The target was the tellurite resistance protein TerB.

Target sequence: MEDTDLVASLIPAIEQQLESPETPFVKKTYERLMKDEETDEEDVLYMMAICLADESNRMFIDKRDFDIARYKELLDALPEIPQG

Starting antibody Fv, numbered sequentially along each chain: VH: EVQLLESGGGLVQPGGSLRLSCAASGFTFSDFKMSWVRQAPGKGLEWVSSILKVGGDTYYADSVKGRFTISRDNSKNTLYLQMNSLRAEDTAVYYCARGPSYSVPGEGGSAVWGQGTTVTVSS VL: QAVLTQPASLSASPGASASLTCTLRSGSGRSIGSVYWYQQKPGSPPQYLLRYLVDSIKQQGSGVPSRFSGSKDASANAGILLISGLQSEDEADYYCMIVHNNKGVFGGGTKLTVL

All structures and changes in binding were predicted computationally, and none was measured in the laboratory.

## Mutant 1

Following VL Ser26Glu and VL Arg30Asn, the Fv was predicted to bind about as strongly as before. VL Arg30 had only grazed target Asp36 and Glu38, whereas the asparagine packed against Glu38 and hydrogen-bonded to it. VL His100 also gained a hydrogen bond to that residue. However, VL Glu26 brought negative charge close to target Glu37 and Glu38, possibly offsetting these gains. The starting Fv remained the working design.

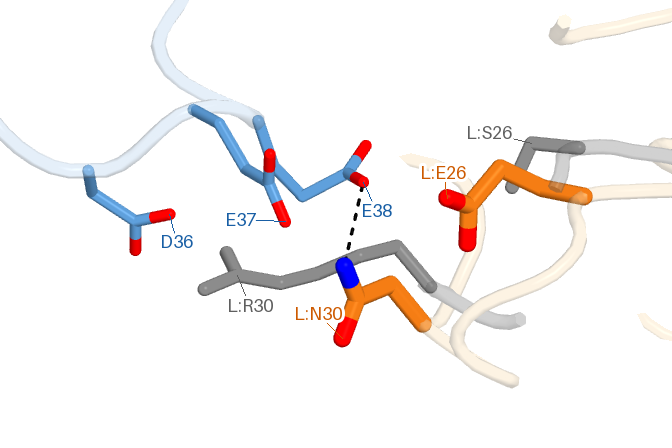
VL Arg30Asn and VL Ser26Glu, with old side chains in gray, new ones in orange, and target Asp36, Glu37 and Glu38 in blue. Here and below, any dashes link polar atoms that lie close in one sampled model; the text counts only contacts that most of the models share.

## Mutant 2

Modelled with the target, the mutant carrying VH Tyr102Asp, VH Gly108Val and VL Ser56Ala appeared to be a weaker binder and was set aside. VH Tyr102 had rested against target Ile11, Glu42 and Leu45. The aspartate made a backbone hydrogen bond to Glu42 and reached target Tyr46, but lost both aliphatic partners and placed its charge beside that of Glu42. This was the likeliest cost, since the other two positions had made little contact.

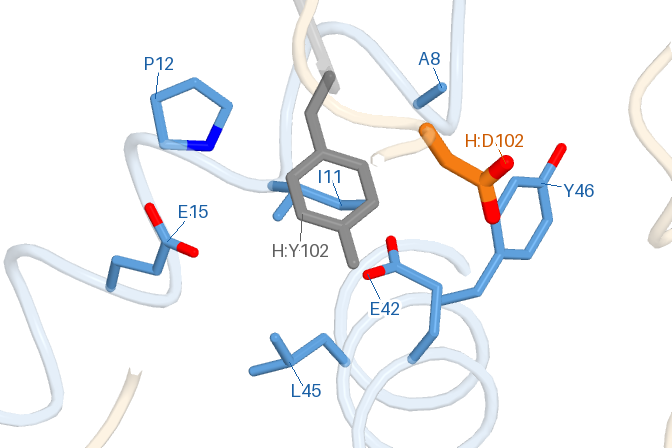
VH Tyr102Asp, with target residues including Ile11, Glu42, Leu45 and Tyr46.

## Mutant 3

The combination of VH Lys53Gly, VL Ile57Lys and VL Val99Lys was predicted to be highly unfavorable and was discarded. It removed a salt bridge from VH Lys53 to target Glu15, put a charge where VL Ile57 had met hydrophobic target Tyr46, Ile50 and Ile81, and replaced the valine lying against target Asp40. The mutant could not be placed reliably on the target, so its contacts were unknown.

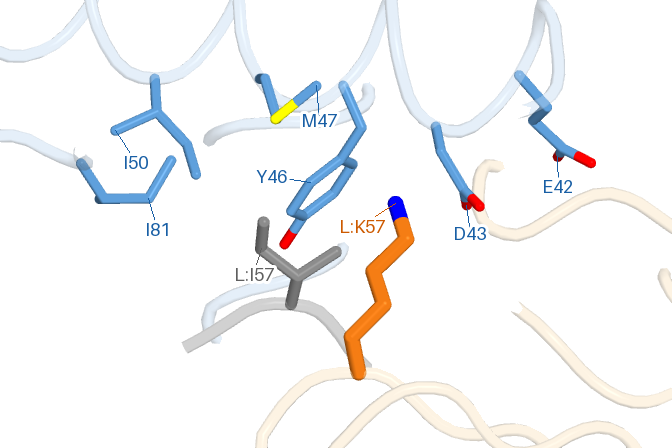
VL Ile57Lys, with target residues including Tyr46, Ile50 and Ile81.

## Mutant 4

By prediction, VH Gly99His, VL Val54Ser and VL Ile57Tyr left the Fv binding about as tightly, and they were not kept. The first two positions made no lasting target contact in either form. VL Tyr57 retained packing against target Tyr46 and exchanged Ile50 and Ile81 for a hydrogen bond to the Glu42 backbone. The Fv shifted and VH Tyr102 lost its packing against target Glu42, so gains and losses may have balanced.

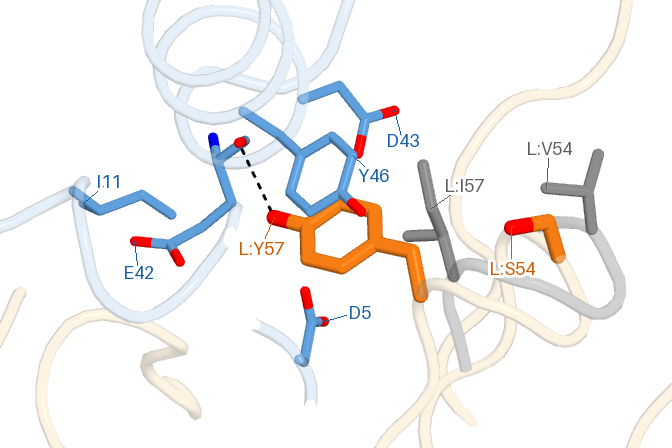
VL Ile57Tyr and VL Val54Ser, with target Glu42, Asp43 and Tyr46 and the previous Fv superimposed on the new pose.

## Mutant 5

With VH Lys53Tyr, VL Ser34Arg and VL Asn101His, predicted binding was worse, and the working design stood. VH position 53 traded its salt bridge with target Glu15 for packing against Glu41. VL Arg34 turned a hydrogen bond with target Asp43 into a salt bridge, while VL His101 preserved the contacts with target Glu37. Packing lost between VL Tyr36 and target Asp40, and between VL Leu53 and target Asp43, may have contributed to the decline.

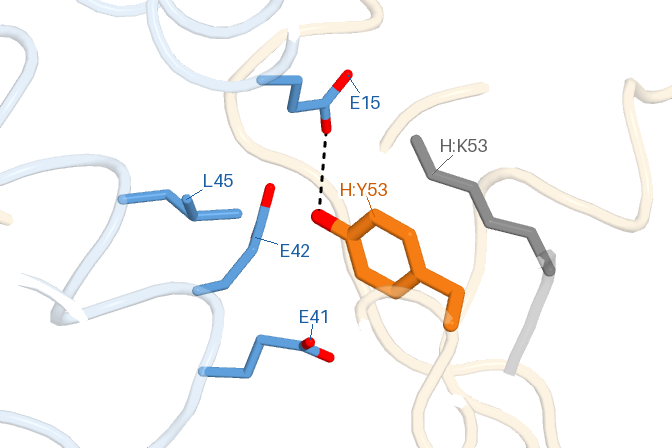
VH Lys53Tyr, with target Glu15, Glu41, Glu42 and Leu45.

## Mutant 6

Predicted binding after VL Ser56Phe alone was about the same, and the mutation was not retained. The serine had only skirted target Tyr46, Ile50 and Ile81, whereas the phenyl ring settled against both isoleucines. Neighboring VL Ile57 lost its contact with target Ile81, suggesting that hydrophobic packing had merely been redistributed.

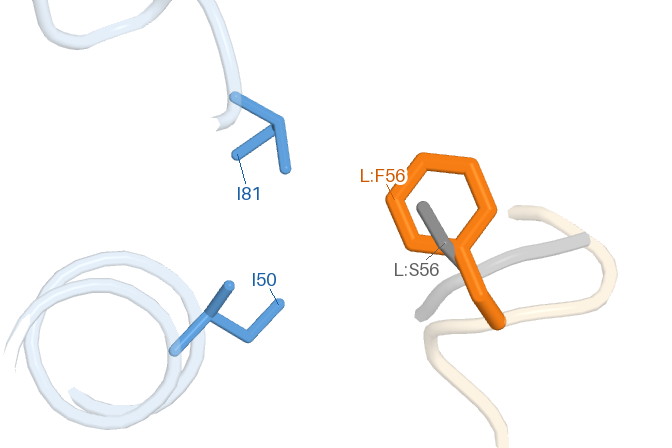
VL Ser56Phe, with target Ile50 and Ile81.

## Mutant 7

Following VL Ser26Lys, the Fv was predicted to bind more strongly, and this mutant became the working design. Neither serine nor lysine contacted the target consistently, so direct contacts did not explain the gain. The effect may have been indirect, as VL Arg30 now packed against target Asp36 and VL Arg51 against target Tyr46.

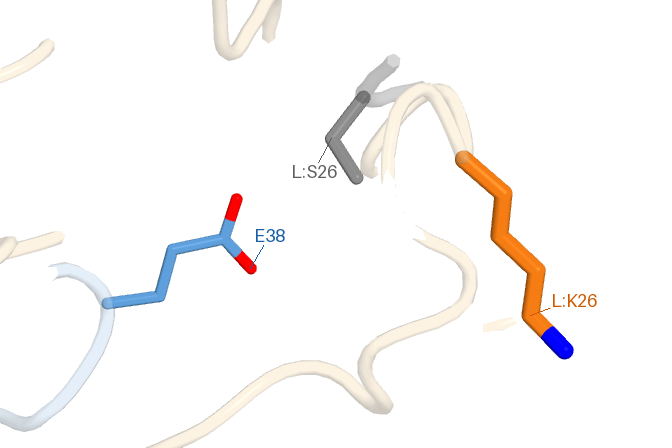
VL Ser26Lys, with target Glu38.

## Mutant 8

In the modelled complex, the mutant combining VL Lys26Ser, VL Leu53Phe and VL Ser56Phe seemed a weaker binder and was dropped. VL Phe53 lay against target Asp43 as the leucine had, and VL Phe56 reached target Ile50 and Ile81. However, VL Arg30 no longer packed against target Asp36, and backbone hydrogen bonds from VL Ser34 to target Asp43 and from VL Asn101 to target Thr39 disappeared. Reverting the beneficial lysine probably accounted for part of the loss.

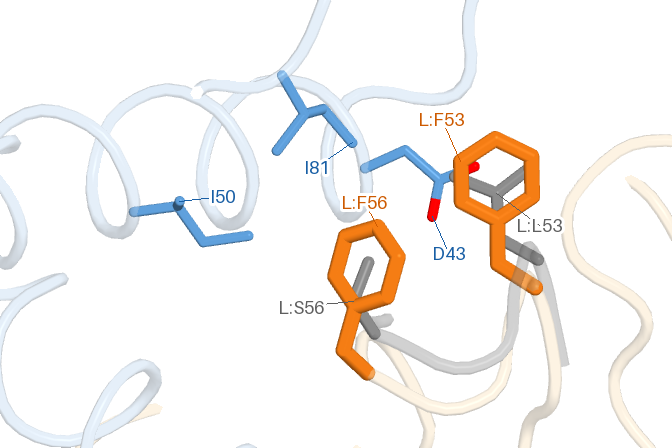
VL Ser56Phe and VL Leu53Phe, with target Asp43, Ile50 and Ile81.

## Mutant 9

Together, VH Pro105Ser and VL Leu53Trp were computed to be strongly unfavorable and were not adopted. The serine kept little of the proline's contact with target Asp5, while the tryptophan retained target Asp43 and extended to Met47. The Fv moved, losing hydrogen bonds from VL Ser28 to target Glu38 and from VL Asn101 to target Thr39. Either the bulky indole or a more flexible CDR-H3 could have disturbed the fit.

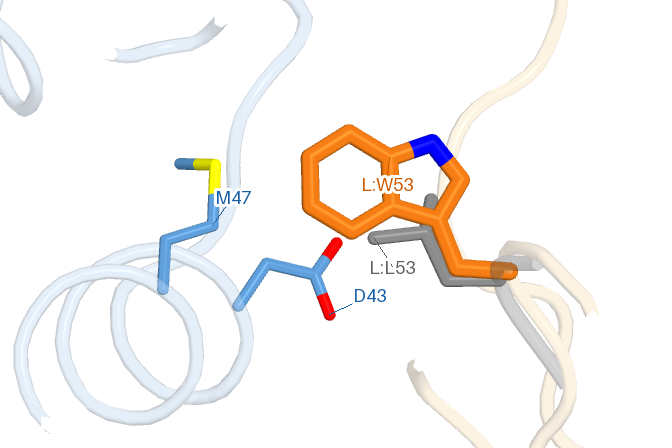
VL Leu53Trp, with target Asp43 and Met47.

## Mutant 10

VL Ser56Phe, now the sole mutation on the VL Lys26 background, was predicted to leave the Fv binding less tightly and was rejected. The serine had brushed target Thr4, Ile50 and Ile81, and the ring packed against Ile81 only. VH Gly109 gained a backbone hydrogen bond to target Glu42, but VL Arg30 lost its packing against target Asp36 and VL Asn101 its bond to target Thr39. The effect of this previously neutral mutation thus appeared to depend on its background.

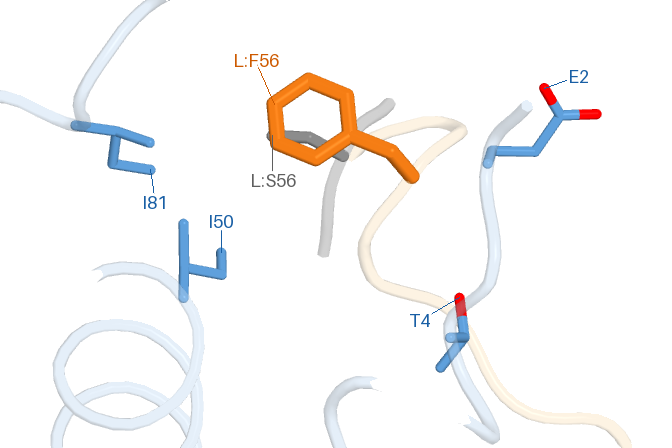
VL Ser56Phe, with target Glu2, Thr4, Ile50 and Ile81.

## Mutant 11

With VL Gly33Lys, VL Arg51His and VL His100Thr, computed binding was worse, and none was kept. VL Lys33 gained a salt bridge with target Asp36, but VL position 51 exchanged salt bridges with target Glu42 and Asp43 for a hydrogen bond to Asp43. VL Thr100 also gave up the histidine's packing against target Glu38. Being shorter and largely uncharged, histidine was probably a poor substitute for arginine beside these carboxylates.

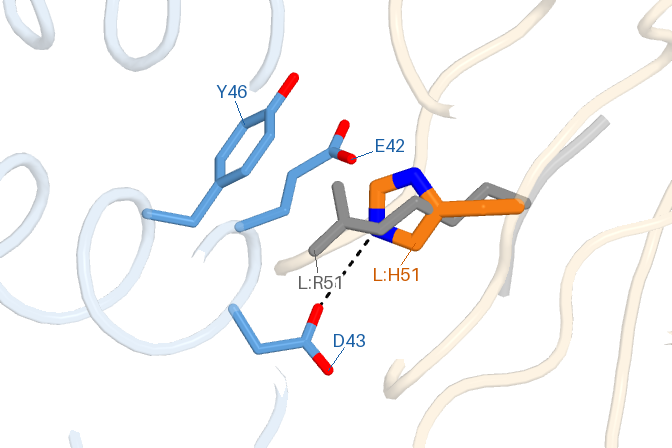
VL Arg51His, with target Glu42, Asp43 and Tyr46.

## Mutant 12

Predicted binding after VH Tyr102Met and VL His100Tyr was much weaker, leaving the working design unchanged. VH Tyr102 had packed against target Ile11, Glu42, Leu45 and Tyr46, whereas methionine packed against only Tyr46 and made a backbone hydrogen bond to Glu42. VL Tyr100 added a hydrogen bond to target Glu37, but the Fv shifted and VH Pro100 came away from target Glu42. Losing the broad aromatic surface in CDR-H3 plausibly outweighed the new contacts.

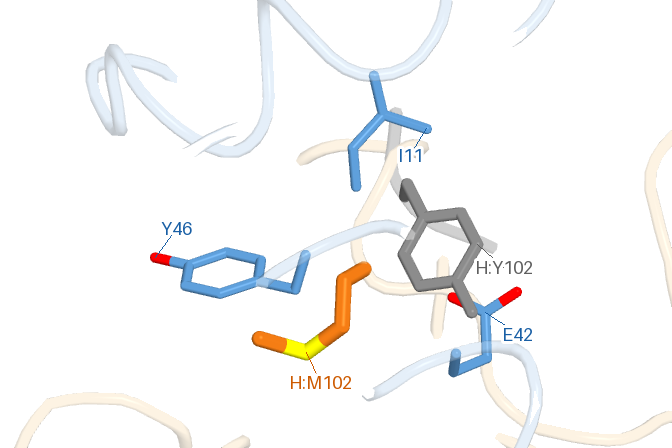
VH Tyr102Met, with target Ile11, Glu42 and Tyr46 and the previous Fv overlaid on the new pose.

## Mutant 13

Following VH Pro100His, VL His100Asn and VL Asn101Leu, the Fv was expected to bind more weakly, and the mutant was discarded. The first two mutations loosened packing against target Glu42 and Glu38, respectively. VL Leu101 kept the main-chain hydrogen bond with target Glu37 but lost that with Thr39. A shift in pose brought VH Leu52 and VH Lys53 onto target Glu41, apparently without making up for these losses.

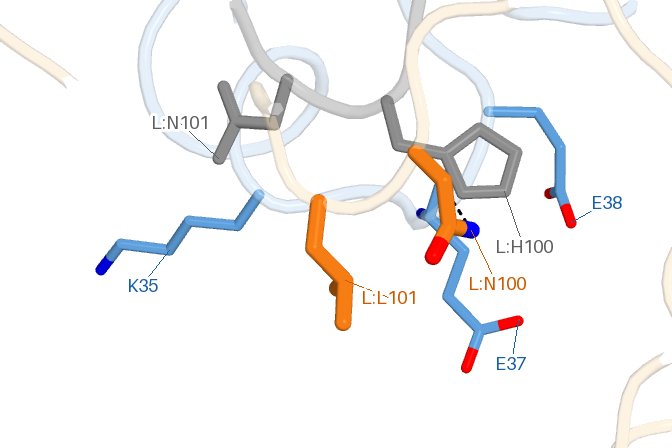
VL Asn101Leu and VL His100Asn, with target Lys35, Glu37 and Glu38 and the previous Fv overlaid on the new pose.

## Mutant 14

Modelled with the target, the mutant carrying VH Gly55Phe and VH Ser103Lys appeared to be a stronger binder and became the working design. Neither original residue had made a persistent contact. VH Phe55 now lay against target Lys27 and Tyr30, while VH Lys103 ran along target Ile11 and Pro12 and formed a salt bridge with Glu15, using both its aliphatic stem and its charged tip. Either mutation could have driven the gain.

The pose also changed. VH Leu52 met target Glu41 and VH Lys53 formed a salt bridge with target Glu42, while VH Pro100 left Glu42 and VH Tyr102 left target Ile11 and Leu45.

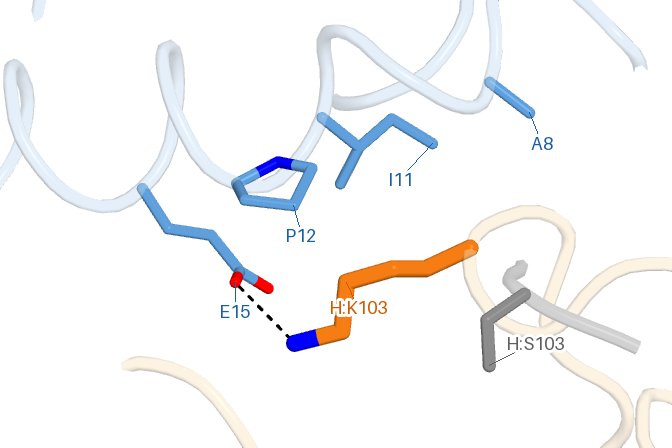
VH Ser103Lys, with target Ala8, Ile11, Pro12 and Glu15 and the previous Fv superimposed on the new pose.

## Mutant 15

The pairing of VH Leu52Lys with VL Lys26Arg was predicted to be highly unfavorable and was rejected. In the working design, VL Lys26 now formed salt bridges with target Glu37 and Glu38, which arginine failed to maintain despite its equal charge. VH Lys52 still packed against target Glu41, but VH Lys53 lost its backbone hydrogen bond to that residue and VH Val54 came off target Leu45. Both disturbed regions may have contributed.

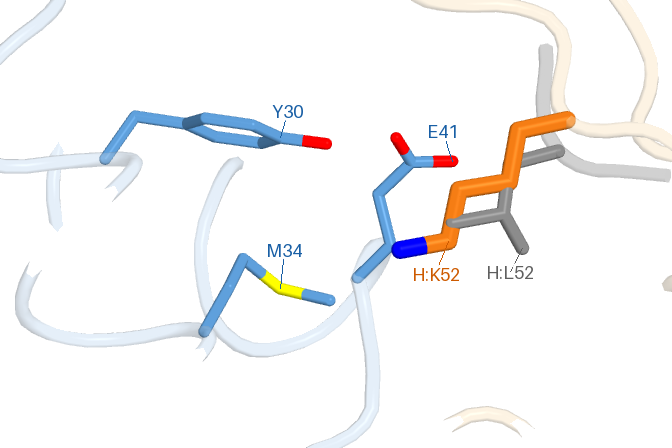
VH Leu52Lys, with target Tyr30, Met34 and Glu41.

## Mutant 16

By prediction, VH Leu52Glu, VH Tyr102Arg and VL Arg30Tyr left the Fv binding far less tightly, and they were not carried forward. VH Glu52 placed a carboxylate beside target Glu41, and VL Tyr30 forfeited the salt bridge with target Asp36. VH Arg102 kept the backbone bond to target Glu42 and the contact with Tyr46, but lost the tyrosine's packing against Glu42 and hydrogen bond to Asp43. Poorer complementarity of both charge and shape was the probable cause.

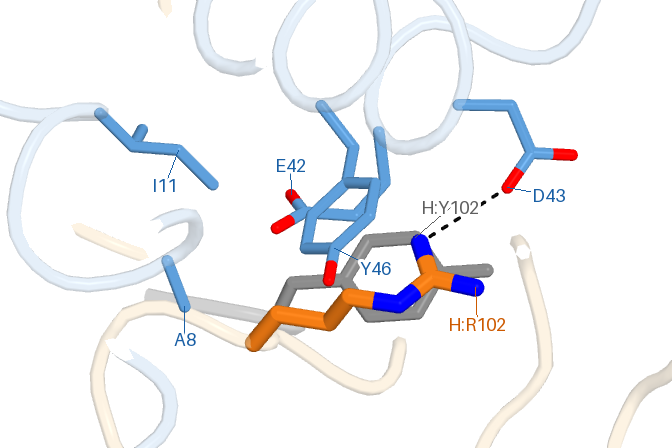
VH Tyr102Arg, with target residues including Glu42, Asp43 and Tyr46.

## Mutant 17

With VL Ser31Asn, modelled binding was essentially unaffected, and the working design stood. Both side chains only grazed target Glu38, consistent with a peripheral position. New contacts from VH Phe55 to target Leu18 and from VL Arg51 to target Asp40 brought no evident benefit.

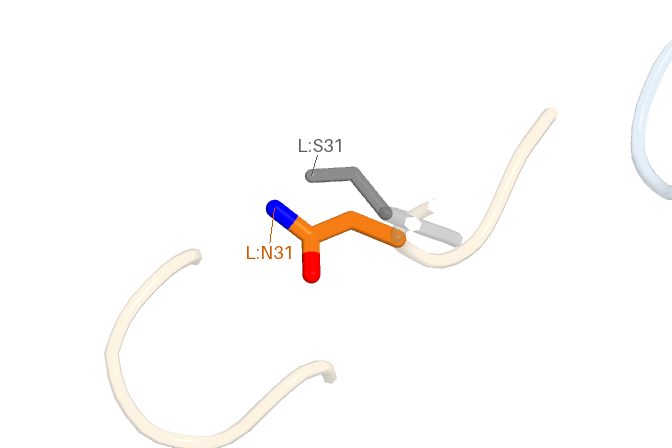
VL Ser31Asn, with no target residue near enough to be shown.

## Mutant 18

Predicted binding after VH Lys53Tyr, VL Tyr36Ser and VL Ser56Phe was stronger, and all three entered the working design. VH Tyr53 replaced salt bridges to target Glu15 and Glu42 with a hydrogen bond to Glu15 and packing against Glu41 and Leu45. VL Ser36 relinquished the tyrosine's contacts with target Asp40, perhaps making room for the salt bridges that VH Lys33 and VL Arg51 now formed with it. VL Phe56 covered target Ile50 and Ile81, where the serine had only brushed Tyr46. VH Lys53Tyr and VL Ser56Phe had both appeared in mutants predicted to be weaker, so the gain probably depended on this combination or its background.

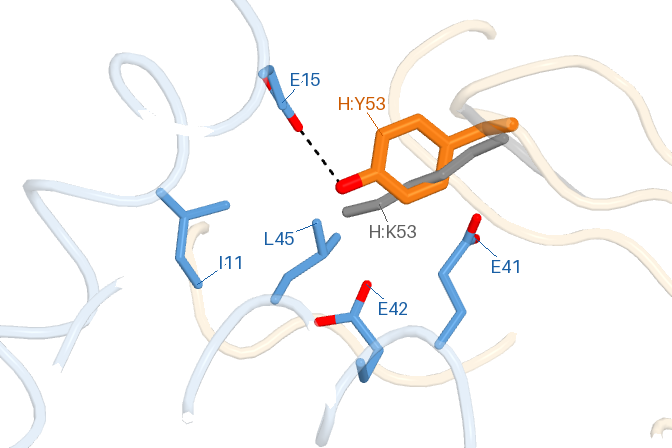
VH Lys53Tyr, with target Ile11, Glu15, Glu41, Glu42 and Leu45.

## The resulting design

Mutant 18 was the best design overall and was predicted to bind far better than the starting Fv, with a confidently modelled interface. It carried VH Lys53Tyr, Gly55Phe and Ser103Lys, together with VL Ser26Lys, Tyr36Ser and Ser56Phe.

Final sequence: VH: EVQLLESGGGLVQPGGSLRLSCAASGFTFSDFKMSWVRQAPGKGLEWVSSILYVFGDTYYADSVKGRFTISRDNSKNTLYLQMNSLRAEDTAVYYCARGPSYKVPGEGGSAVWGQGTTVTVSS VL: QAVLTQPASLSASPGASASLTCTLRKGSGRSIGSVSWYQQKPGSPPQYLLRYLVDFIKQQGSGVPSRFSGSKDASANAGILLISGLQSEDEADYYCMIVHNNKGVFGGGTKLTVL

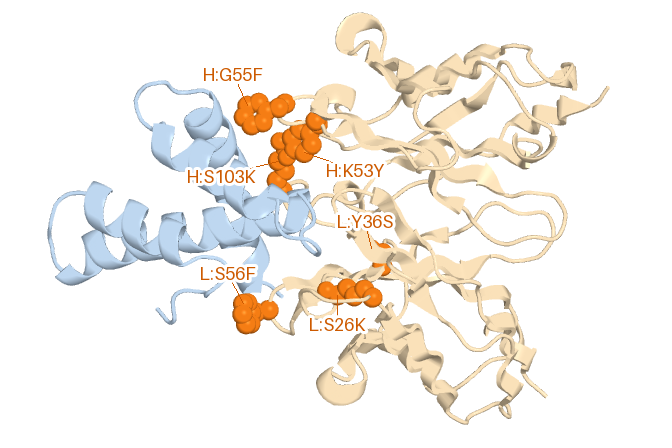
The final complex, with the target in pale blue, the Fv in pale orange and the mutated side chains as orange spheres.

The predictions favored positive charges and hydrogen-bond donors along the target's acidic stretch from Asp36 to Asp43. VL Lys26 paired with target Glu37 and Glu38, VL Arg30 with Asp36, VH Lys33 with Asp40, and VL Arg51 with Asp40 and Asp43. VL Ser34, VL His100 and the backbone of VL Asn101 added hydrogen bonds. Of the retained mutations, only VL Ser26Lys showed a benefit in isolation.

Around this charged center, the models favored aromatic and aliphatic side chains. VH Leu52, Tyr53 and Val54 together covered target Glu41 and Leu45, VH Phe55 met target Lys27 and Tyr30, and VH Tyr102 lay across target Glu42, Asp43 and Tyr46. VH Lys103 suited the mixed surface of target Ile11 and Glu15. VL Ile57 and VL Phe56 occupied the hydrophobic patch of target Tyr46, Ile50 and Ile81, although the phenylalanine never helped alone.

The predictions disfavored mutants that replaced VH Tyr102, put acidic residues beside target Glu41 or Glu42, introduced charge at VH position 52 or VL position 57, enlarged VL Leu53, or removed VL Arg51, although each of these changes was tested only alongside others. Added positive charge did not suffice in itself, and the models favored it where the surrounding packing and backbone hydrogen bonds were largely preserved.